# A nanobody against an ABM domain-containing protein from Micrococcales

An arginine stands out on one helix of the target, an ABM domain-containing protein from Micrococcales. It is the only positively charged residue in a site made largely of acidic and nonpolar ones, spread over helices, strands and loops.

Target sequence: MKLQILNQTPHATGDNLSSLRKVSHTMIRTILTLQVAPERVRALLGFYETEKILQKSIDMSGAVAGEFAVSTDGSGTILVTALWPDRAAYDAWLANEFRAESNGRMAALLEDDAVGVGQSFEILHEVFGA

Starting nanobody: QVQLQESGGGLVQAGGSLRLSCAASGNISSILAMGWYRQAPGKEREFVAGIAGEATGYADSVKGRFTISRDNAKNTVYLQMNSLKPEDTAVYYCAAEPRNRFKNYWGQGTQVTVSS

The two are predicted to dock like this:
Amino acid sequence: MKLQILNQTPHATGDNLSSLRKVSHTMIRTILTLQVAPERVRALLGFYETEKILQKSIDMSGAVAGEFAVSTDGSGTILVTALWPDRAAYDAWLANEFRAESNGRMAALLEDDAVGVGQSFEILHEVFGA
Amino acid sequence: QVQLQESGGGLVQAGGSLRLSCAASGNISSILAMGWYRQAPGKEREFVAGIAGEATGYADSVKGRFTISRDNAKNTVYLQMNSLKPEDTAVYYCAAEPRNRFKNYWGQGTQVTVSS
């Protein structure tokens, strides 16, 4: 583990080392928190699976990974998470046509003003298991 | 909440250009993305273009002809429509996607009519 990890292999440019500091990437974690009735969780999961929303965020916009999870407390709270190489990849997903159209169909499926809260985070520290 | 005001629609000959504007006001800090949709008579509303940060996306039918842009100082999104075709005739709606609910905010719509 290194405190000053650069997420890019430097290429020989001939300029100077200070330009390399500007090519580092901070990965982004996004979290969409959804509250649905517990009995609707399977239908919403089915929608994500049928539309392949998470896989398409990877294929079309360069997401690294994504998860659809439900709270173990039975409340119907759902987390949809994704990992992105940078903010630009996430913004490309937010502007994506398929996302916009599938999001509209999801909203119609839910038929309410229920709060779906989207947040993004810069990942500043990571540790991985063996 | 958020109000969206479209302008710039009208009648134009095929091959011509129009520029649509959408000014956002109200609680605009809560907006995640903005974009344009259109609806022709008897058809479903369809996505045209979207912008989030500096990223843009387009429906296949308009790629290369339409350009979405944003003036953050004015909280205004533009749709430059070039090489217009009769099939581009529709009511064009500005949309804003909030971070804290599923449903978009919608403008009132502006008519674009492309004559052959």

None of these nanobodies has been made or assayed, so every structure and binding effect is a prediction. Residues are numbered sequentially along each chain, without an antibody numbering scheme.

The arginine is target R99, which forms a salt bridge with binder E97 in CDR3. Confusingly, the reverse pair also exists: binder R99 hydrogen-bonds through its backbone to target G118, while target E97 lies against framework F47 and near the similarly charged framework D60. Binder L32, A52 and A55 rest on the target's helical stretch from D91 to L94, and binder F102 occupies a nonpolar patch around target L34. Each trial mutates the current lead, initially this starting design, and is compared with it.

## Trial 1: A52M and N100F

With A52M in CDR2 and N100F in CDR3, the nanobody is predicted to bind more weakly. In the current lead, A52 sits against target D91 and L94, while N100 only grazes target G116. The variant cannot be placed reliably on the target. Both side chains grow, so crowding is plausible, but neither can be blamed separately. Both mutations are dropped.

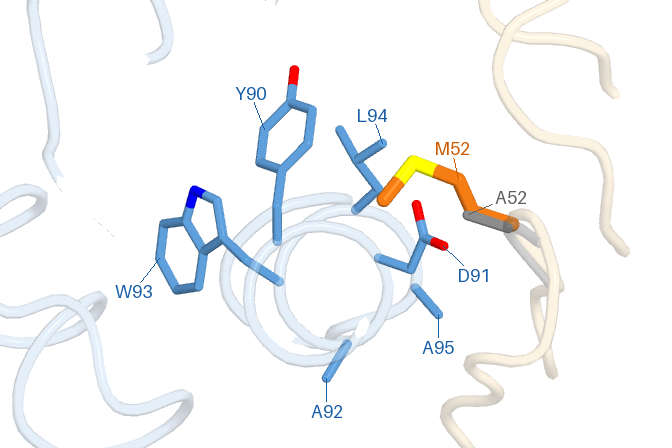
A52M laid onto the earlier pose near target D91 and L94, with the old side chain gray, the new one orange and target residues blue. Dashes in these pictures mark polar contacts in a single prediction; the text follows the consensus of the predictions, so the two can differ.

## Trial 2: F102L

F102L in CDR3 gives a predicted gain in binding. The phenylalanine contacts target L34, M106, L110, A114 and G116, and the leucine retains L34, A114 and G116. Touching less of the target is no handicap here, perhaps because a smaller, branched side chain fits the patch more comfortably than a rigid ring while staying hydrophobic. This variant becomes the current lead.

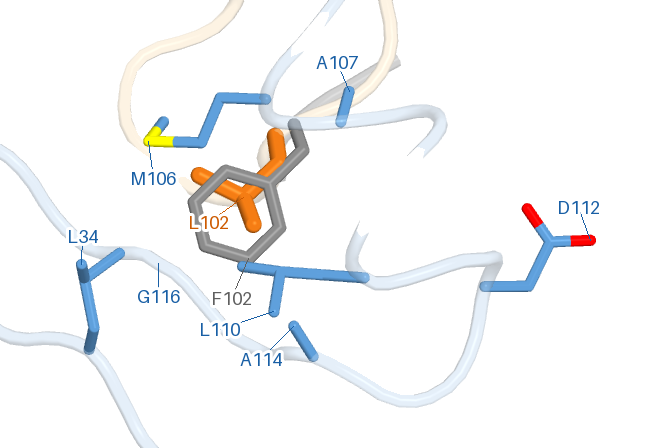
F102L among target L34, M106, L110, A114 and G116.

## Trial 3: A59T and R99K

Predicted binding is stronger with A59T in CDR2 and R99K in CDR3. Binder A59 hardly reaches target E97, whereas threonine, whose hydroxyl suits a carboxylate, hydrogen-bonds to it. Binder K99 keeps the arginine's main-chain hydrogen bond to target G118. The new bond is the likelier source of the gain, though the paired change cannot prove it. Both mutations join the current lead.

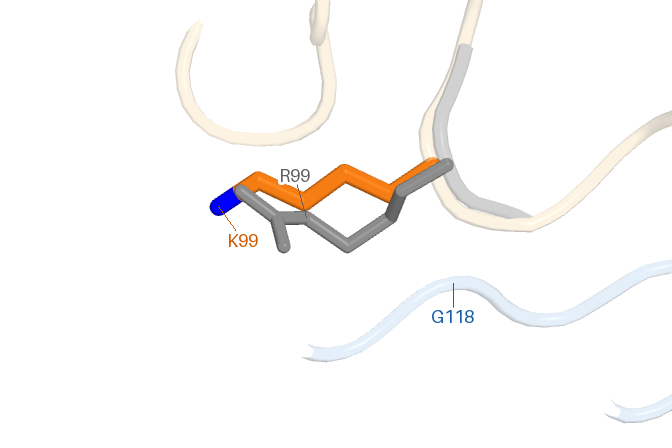
Binder R99K beside target G118.

## Trial 4: N100S

The CDR3 mutation N100S causes a large predicted loss. The asparagine only brushes target V115, G116 and V117, yet the serine variant has no dependable binding position. Such light contacts do not explain the result. Asparagine may help shape a loop whose backbone must line up with the target strand. N100 stays.

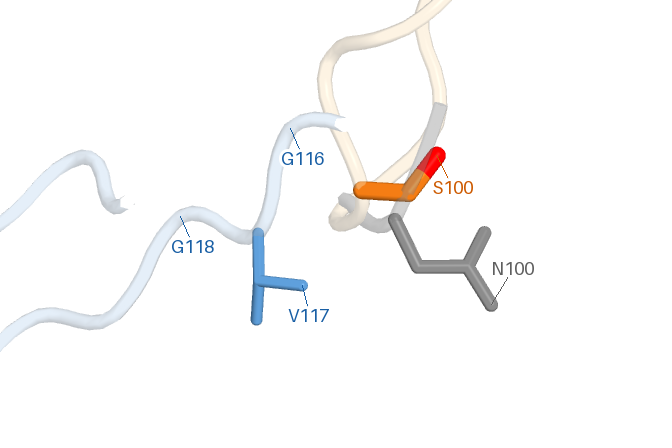
N100S overlaid on the earlier pose, alongside target G116, V117 and G118.

## Trial 5: K103I

With K103I in CDR3, the nanobody is predicted to bind much more weakly. The lysine forms a salt bridge with D112 in a target loop. Isoleucine has no charge to offer that carboxylate, which may account for the loss, although the variant's placement is too uncertain to show its contacts. The current lead keeps K103.

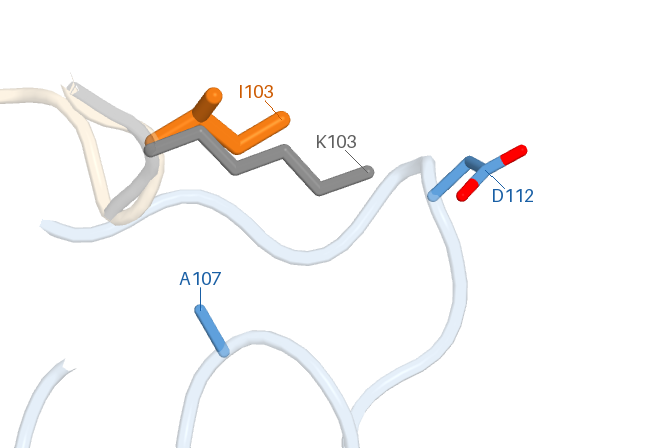
K103I superimposed on the earlier pose, with target A107 and D112.

## Trial 6: L32F

L32F in CDR1 makes predicted binding far weaker. The binder's leucine nestles against target L94, and with phenylalanine no convincing complex emerges. Both residues are hydrophobic, so shape is the probable difficulty: a broad, flat ring may not fit where leucine meets the helix. The mutation is discarded.

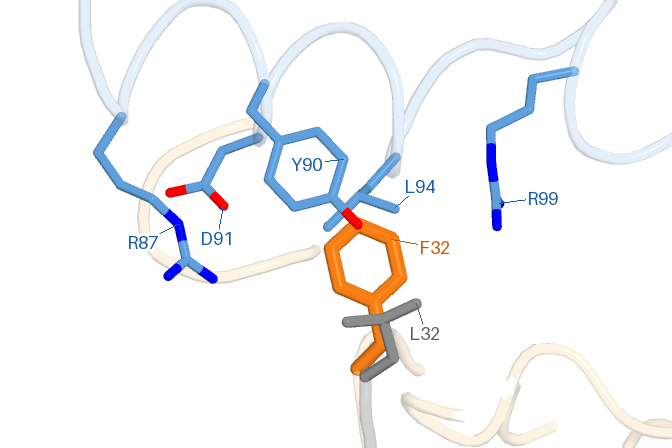
Binder L32F laid onto the earlier pose near target Y90, D91, L94 and R99.

## Trial 7: Y58V

Predicted binding is essentially unchanged by Y58V in CDR2. Tyrosine and valine alike only skim target E97, suggesting that neither the ring nor its hydroxyl contributes much to the interface. The current lead retains Y58.

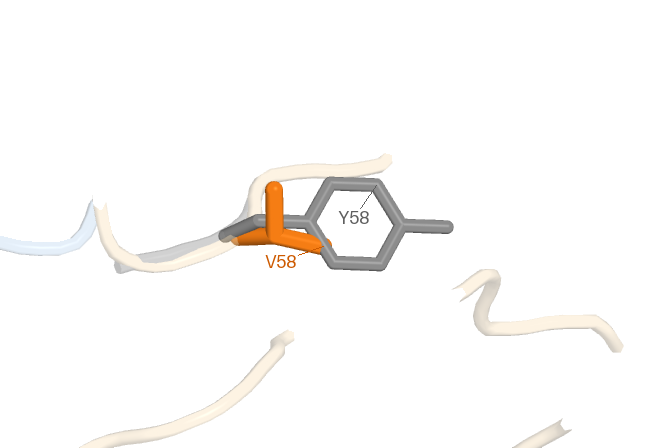
Y58V, with no target residue close enough to be drawn.

## Trial 8: Y58W and N100D

Combining Y58W in CDR2 with N100D in CDR3 brings a large predicted loss. The original residues make only glancing contact, Y58 with target E97 and N100 with target V115, G116 and V117, and the variant's position is unresolved. The earlier loss with serine casts suspicion on position 100, where aspartate also adds negative charge facing an acidic site. The bulky tryptophan could contribute too, and neither is kept.

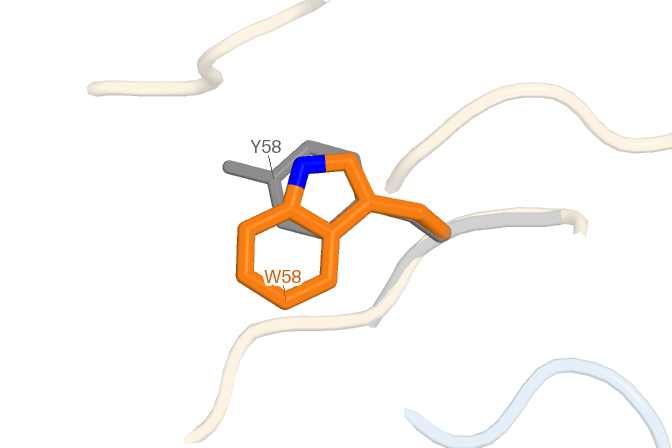
Y58W overlaid on the earlier pose, with no target residue near enough to show.

## Trial 9: A52H and L102T

The variant carrying A52H in CDR2 and L102T in CDR3 is predicted to bind far more weakly. In the current lead, A52 lies against target D91 and L94, and L102 against target L34, A114 and G116. No trustworthy arrangement is found for the variant. Histidine may crowd the helix, threonine may be too short and polar for the nonpolar patch, or both. The pair is set aside.

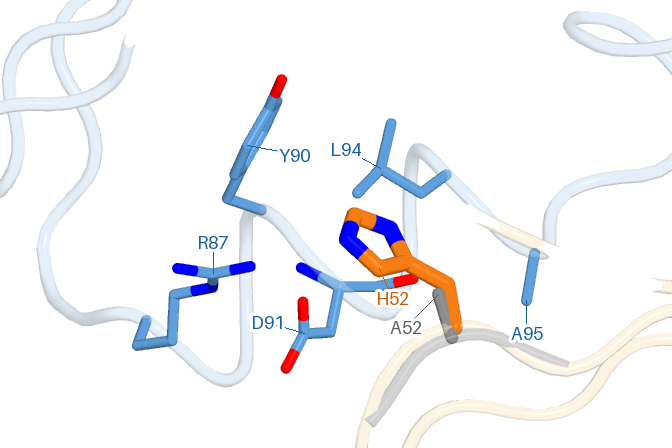
A52H superimposed on the earlier pose beside target Y90, D91, L94 and A95.

## Trial 10: G57Y

With G57Y in CDR2, the nanobody is predicted to bind much more tightly. Glycine scarcely meets target A95, while tyrosine lies across A95, N96 and E97. The ring probably helps by covering surface that glycine, with no side chain, leaves open, right beside the bond from binder T59 to target E97. Y57 joins T59, K99 and L102 in the current lead.

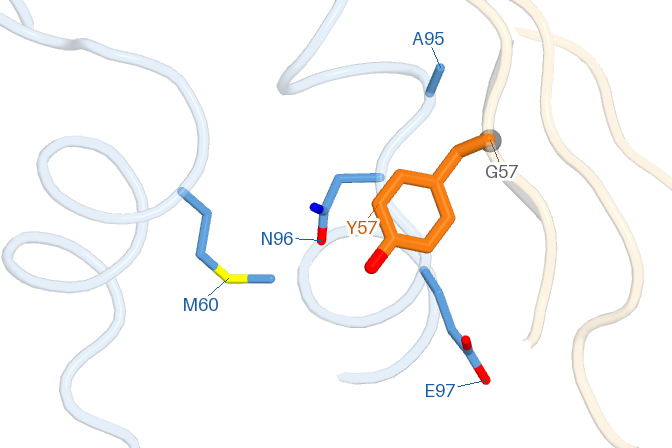
G57Y with target M60, A95, N96 and E97.

## Trial 11: T56G and R101F

T56G in CDR2 and R101F in CDR3 together leave predicted binding about where it is. Position 56 grazes target A95 before and after. Binder R101 has a backbone-to-backbone hydrogen bond with target G116, whereas F101 lies against target L32, L94 and N103 and makes a backbone hydrogen bond with N103.

Nearby, binder N100 settles against target G116, and binder L102 exchanges target G116 for V115. The new packing may roughly offset the lost bond to the strand. Neither mutation is carried forward.

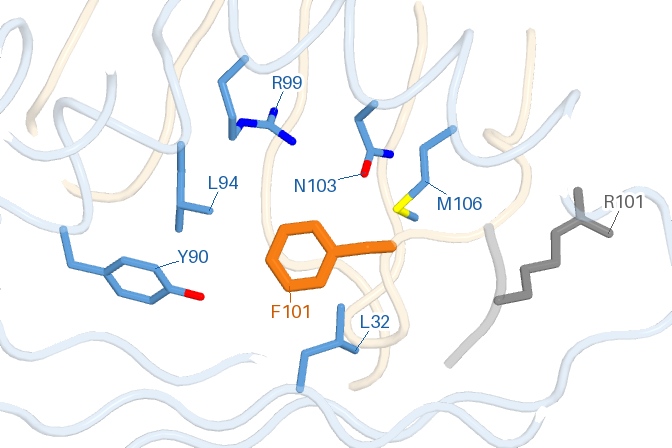
R101F with the old binder laid onto the new pose, among target L32, L94, N103 and M106.

## Trial 12: E97Y

Predicted binding is much weaker after E97Y in the binder's CDR3. The glutamate is the salt-bridge partner of target R99, and the tyrosine variant lacks a well-defined bound position. A larger, neutral side chain cannot reproduce that charge pairing, which is the likely cause. Binder E97 is retained.

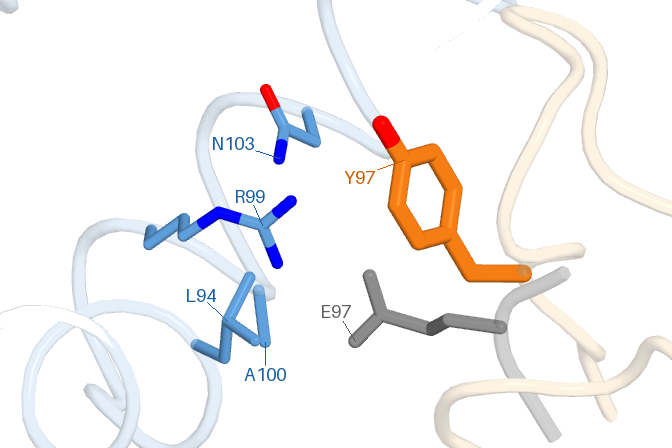
Binder E97Y near target L94, R99, A100 and N103.

## Trial 13: T56M

T56M in CDR2 makes no appreciable difference to predicted binding. Despite its length, methionine has the same marginal contact with target A95 as threonine. Glycine does likewise in trial 11, so this side chain appears peripheral to the interface. The current lead keeps T56.

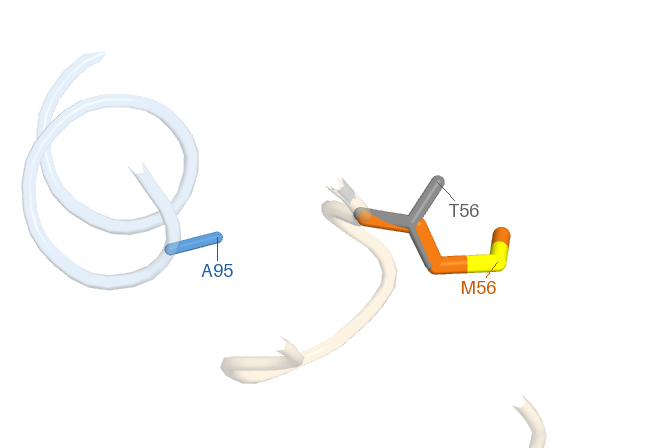
T56M beside target A95.

## Trial 14: T59F

A large predicted loss follows T59F in CDR2. Phenylalanine still rests against target E97, but the threonine's hydrogen bond is gone. A bulky nonpolar ring is probably a poor neighbour for a carboxylate, screening it from water without supplying a polar partner. T59 stays.

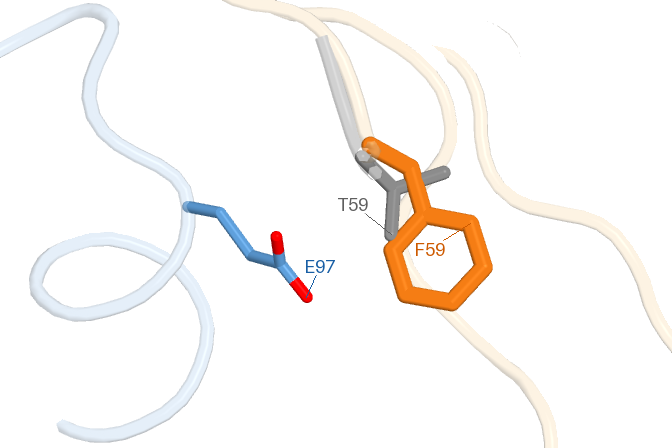
T59F next to target E97.

## Trial 15: Y57G and T59A

Y57G and T59A, which restore the starting CDR2, make predicted binding far weaker. The tyrosine's packing across target A95, N96 and E97 dwindles to a faint touch on A95, and alanine cannot maintain the hydrogen bond to target E97. Binder D60 also comes close to that glutamate again, a potentially repulsive pairing. The result agrees with trials 3 and 10 without separating the two positions, and the current lead stands.

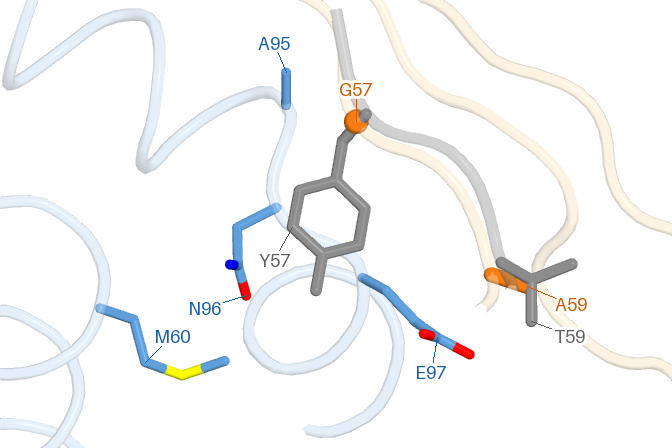
Y57G and T59A with target M60, A95, N96 and E97.

## Trial 16: A55Q and Y58R

With A55Q and Y58R in CDR2, the nanobody is predicted to bind much more weakly. A55 sits against target D91 and A92, and Y58 brushes target E97, but neither replacement holds a consistent contact. The nanobody shifts on the target, and binder R101 loses its backbone bond to target G116. Since position 58 tolerates valine, crowding by glutamine is a reasonable guess, though arginine's charge and length could also matter. Both are dropped.

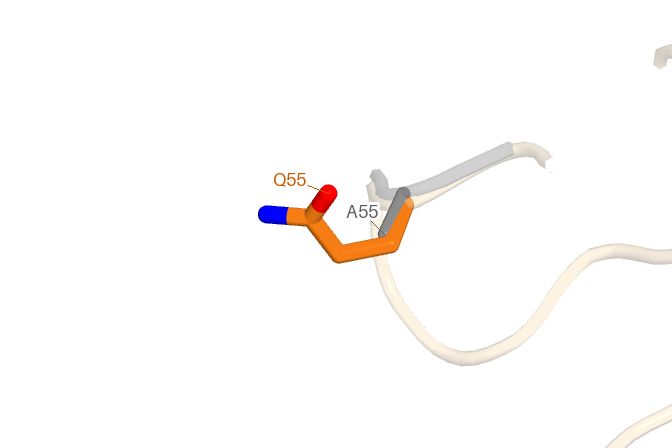
A55Q with the old binder laid onto the new pose and no target residue close enough to be drawn.

## Trial 17: L102K

L102K in CDR3 produces a large predicted loss. Leucine contacts target L34, A114 and G116, while the lysine variant cannot be positioned with confidence. Burying a charged amine in this nonpolar patch would probably be costly. The current lead keeps L102.

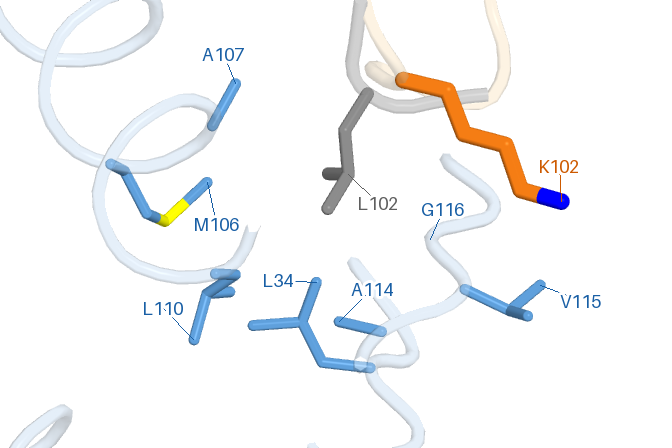
L102K overlaid on the earlier pose among target L34, M106, L110, A114 and G116.

## Trial 18: L102Q

Predicted binding is far weaker with L102Q in CDR3. Where leucine fits against target L34, A114 and G116, glutamine yields no reliable complex. Because glutamine is neutral, the result suggests that this patch disfavors polar side chains even without a charge. The mutation is not kept.

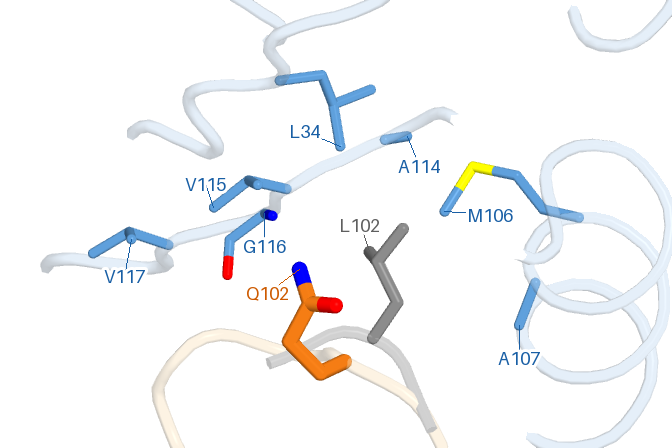
L102Q superimposed on the earlier pose near target L34, M106, A114 and G116.

## The resulting design

The best design overall comes from trial 10. It carries G57Y, A59T, R99K and F102L and is predicted to bind much more tightly than the starting nanobody, through a confidently modelled interface.

Final sequence: QVQLQESGGGLVQAGGSLRLSCAASGNISSILAMGWYRQAPGKEREFVAGIAGEATYYTDSVKGRFTISRDNAKNTVYLQMNSLKPEDTAVYYCAAEPKNRLKNYWGQGTQVTVSS

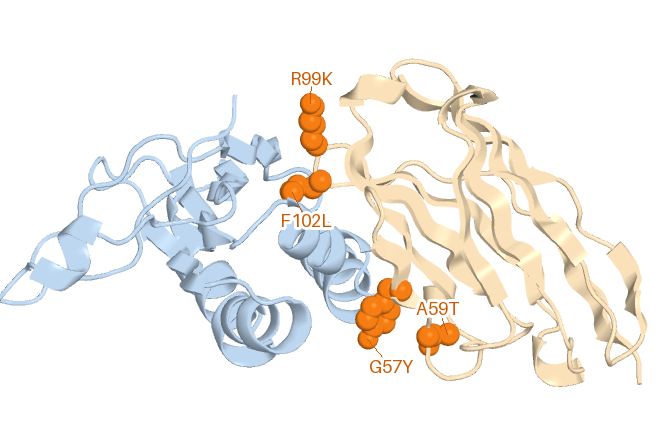
The whole final complex, with the target pale blue, the binder pale orange and side chains that differ from the start shown as orange spheres.

## What this target wants from a binder

Around target A95 to E97, the predictions favor tyrosine at binder position 57 for packing and a small hydrogen-bond donor, threonine, at 59. Framework F47 covers target E97, A100 and E101. Against target D91 to L94, they favor the compact nonpolar set of binder L32, A33, A52 and A55. Larger residues at 32, 52 and 55 all accompany predicted losses, although only position 32 is changed alone.

In CDR3, the predictions favor glutamate at 97 opposite target R99 and leucine at 102 against target L34, A114 and G116, with phenylalanine second best and polar residues to be avoided. Binder positions 99 and 101 hold target G118 and G116 through their backbones. The asparagine between them is worth preserving despite its light contacts. So is binder K103, although its salt bridge to target D112 appears in an earlier lead and is not among the final contacts. Binder positions 56 and 58 look the most open to variation, with methionine and valine, respectively, leaving predicted binding about the same.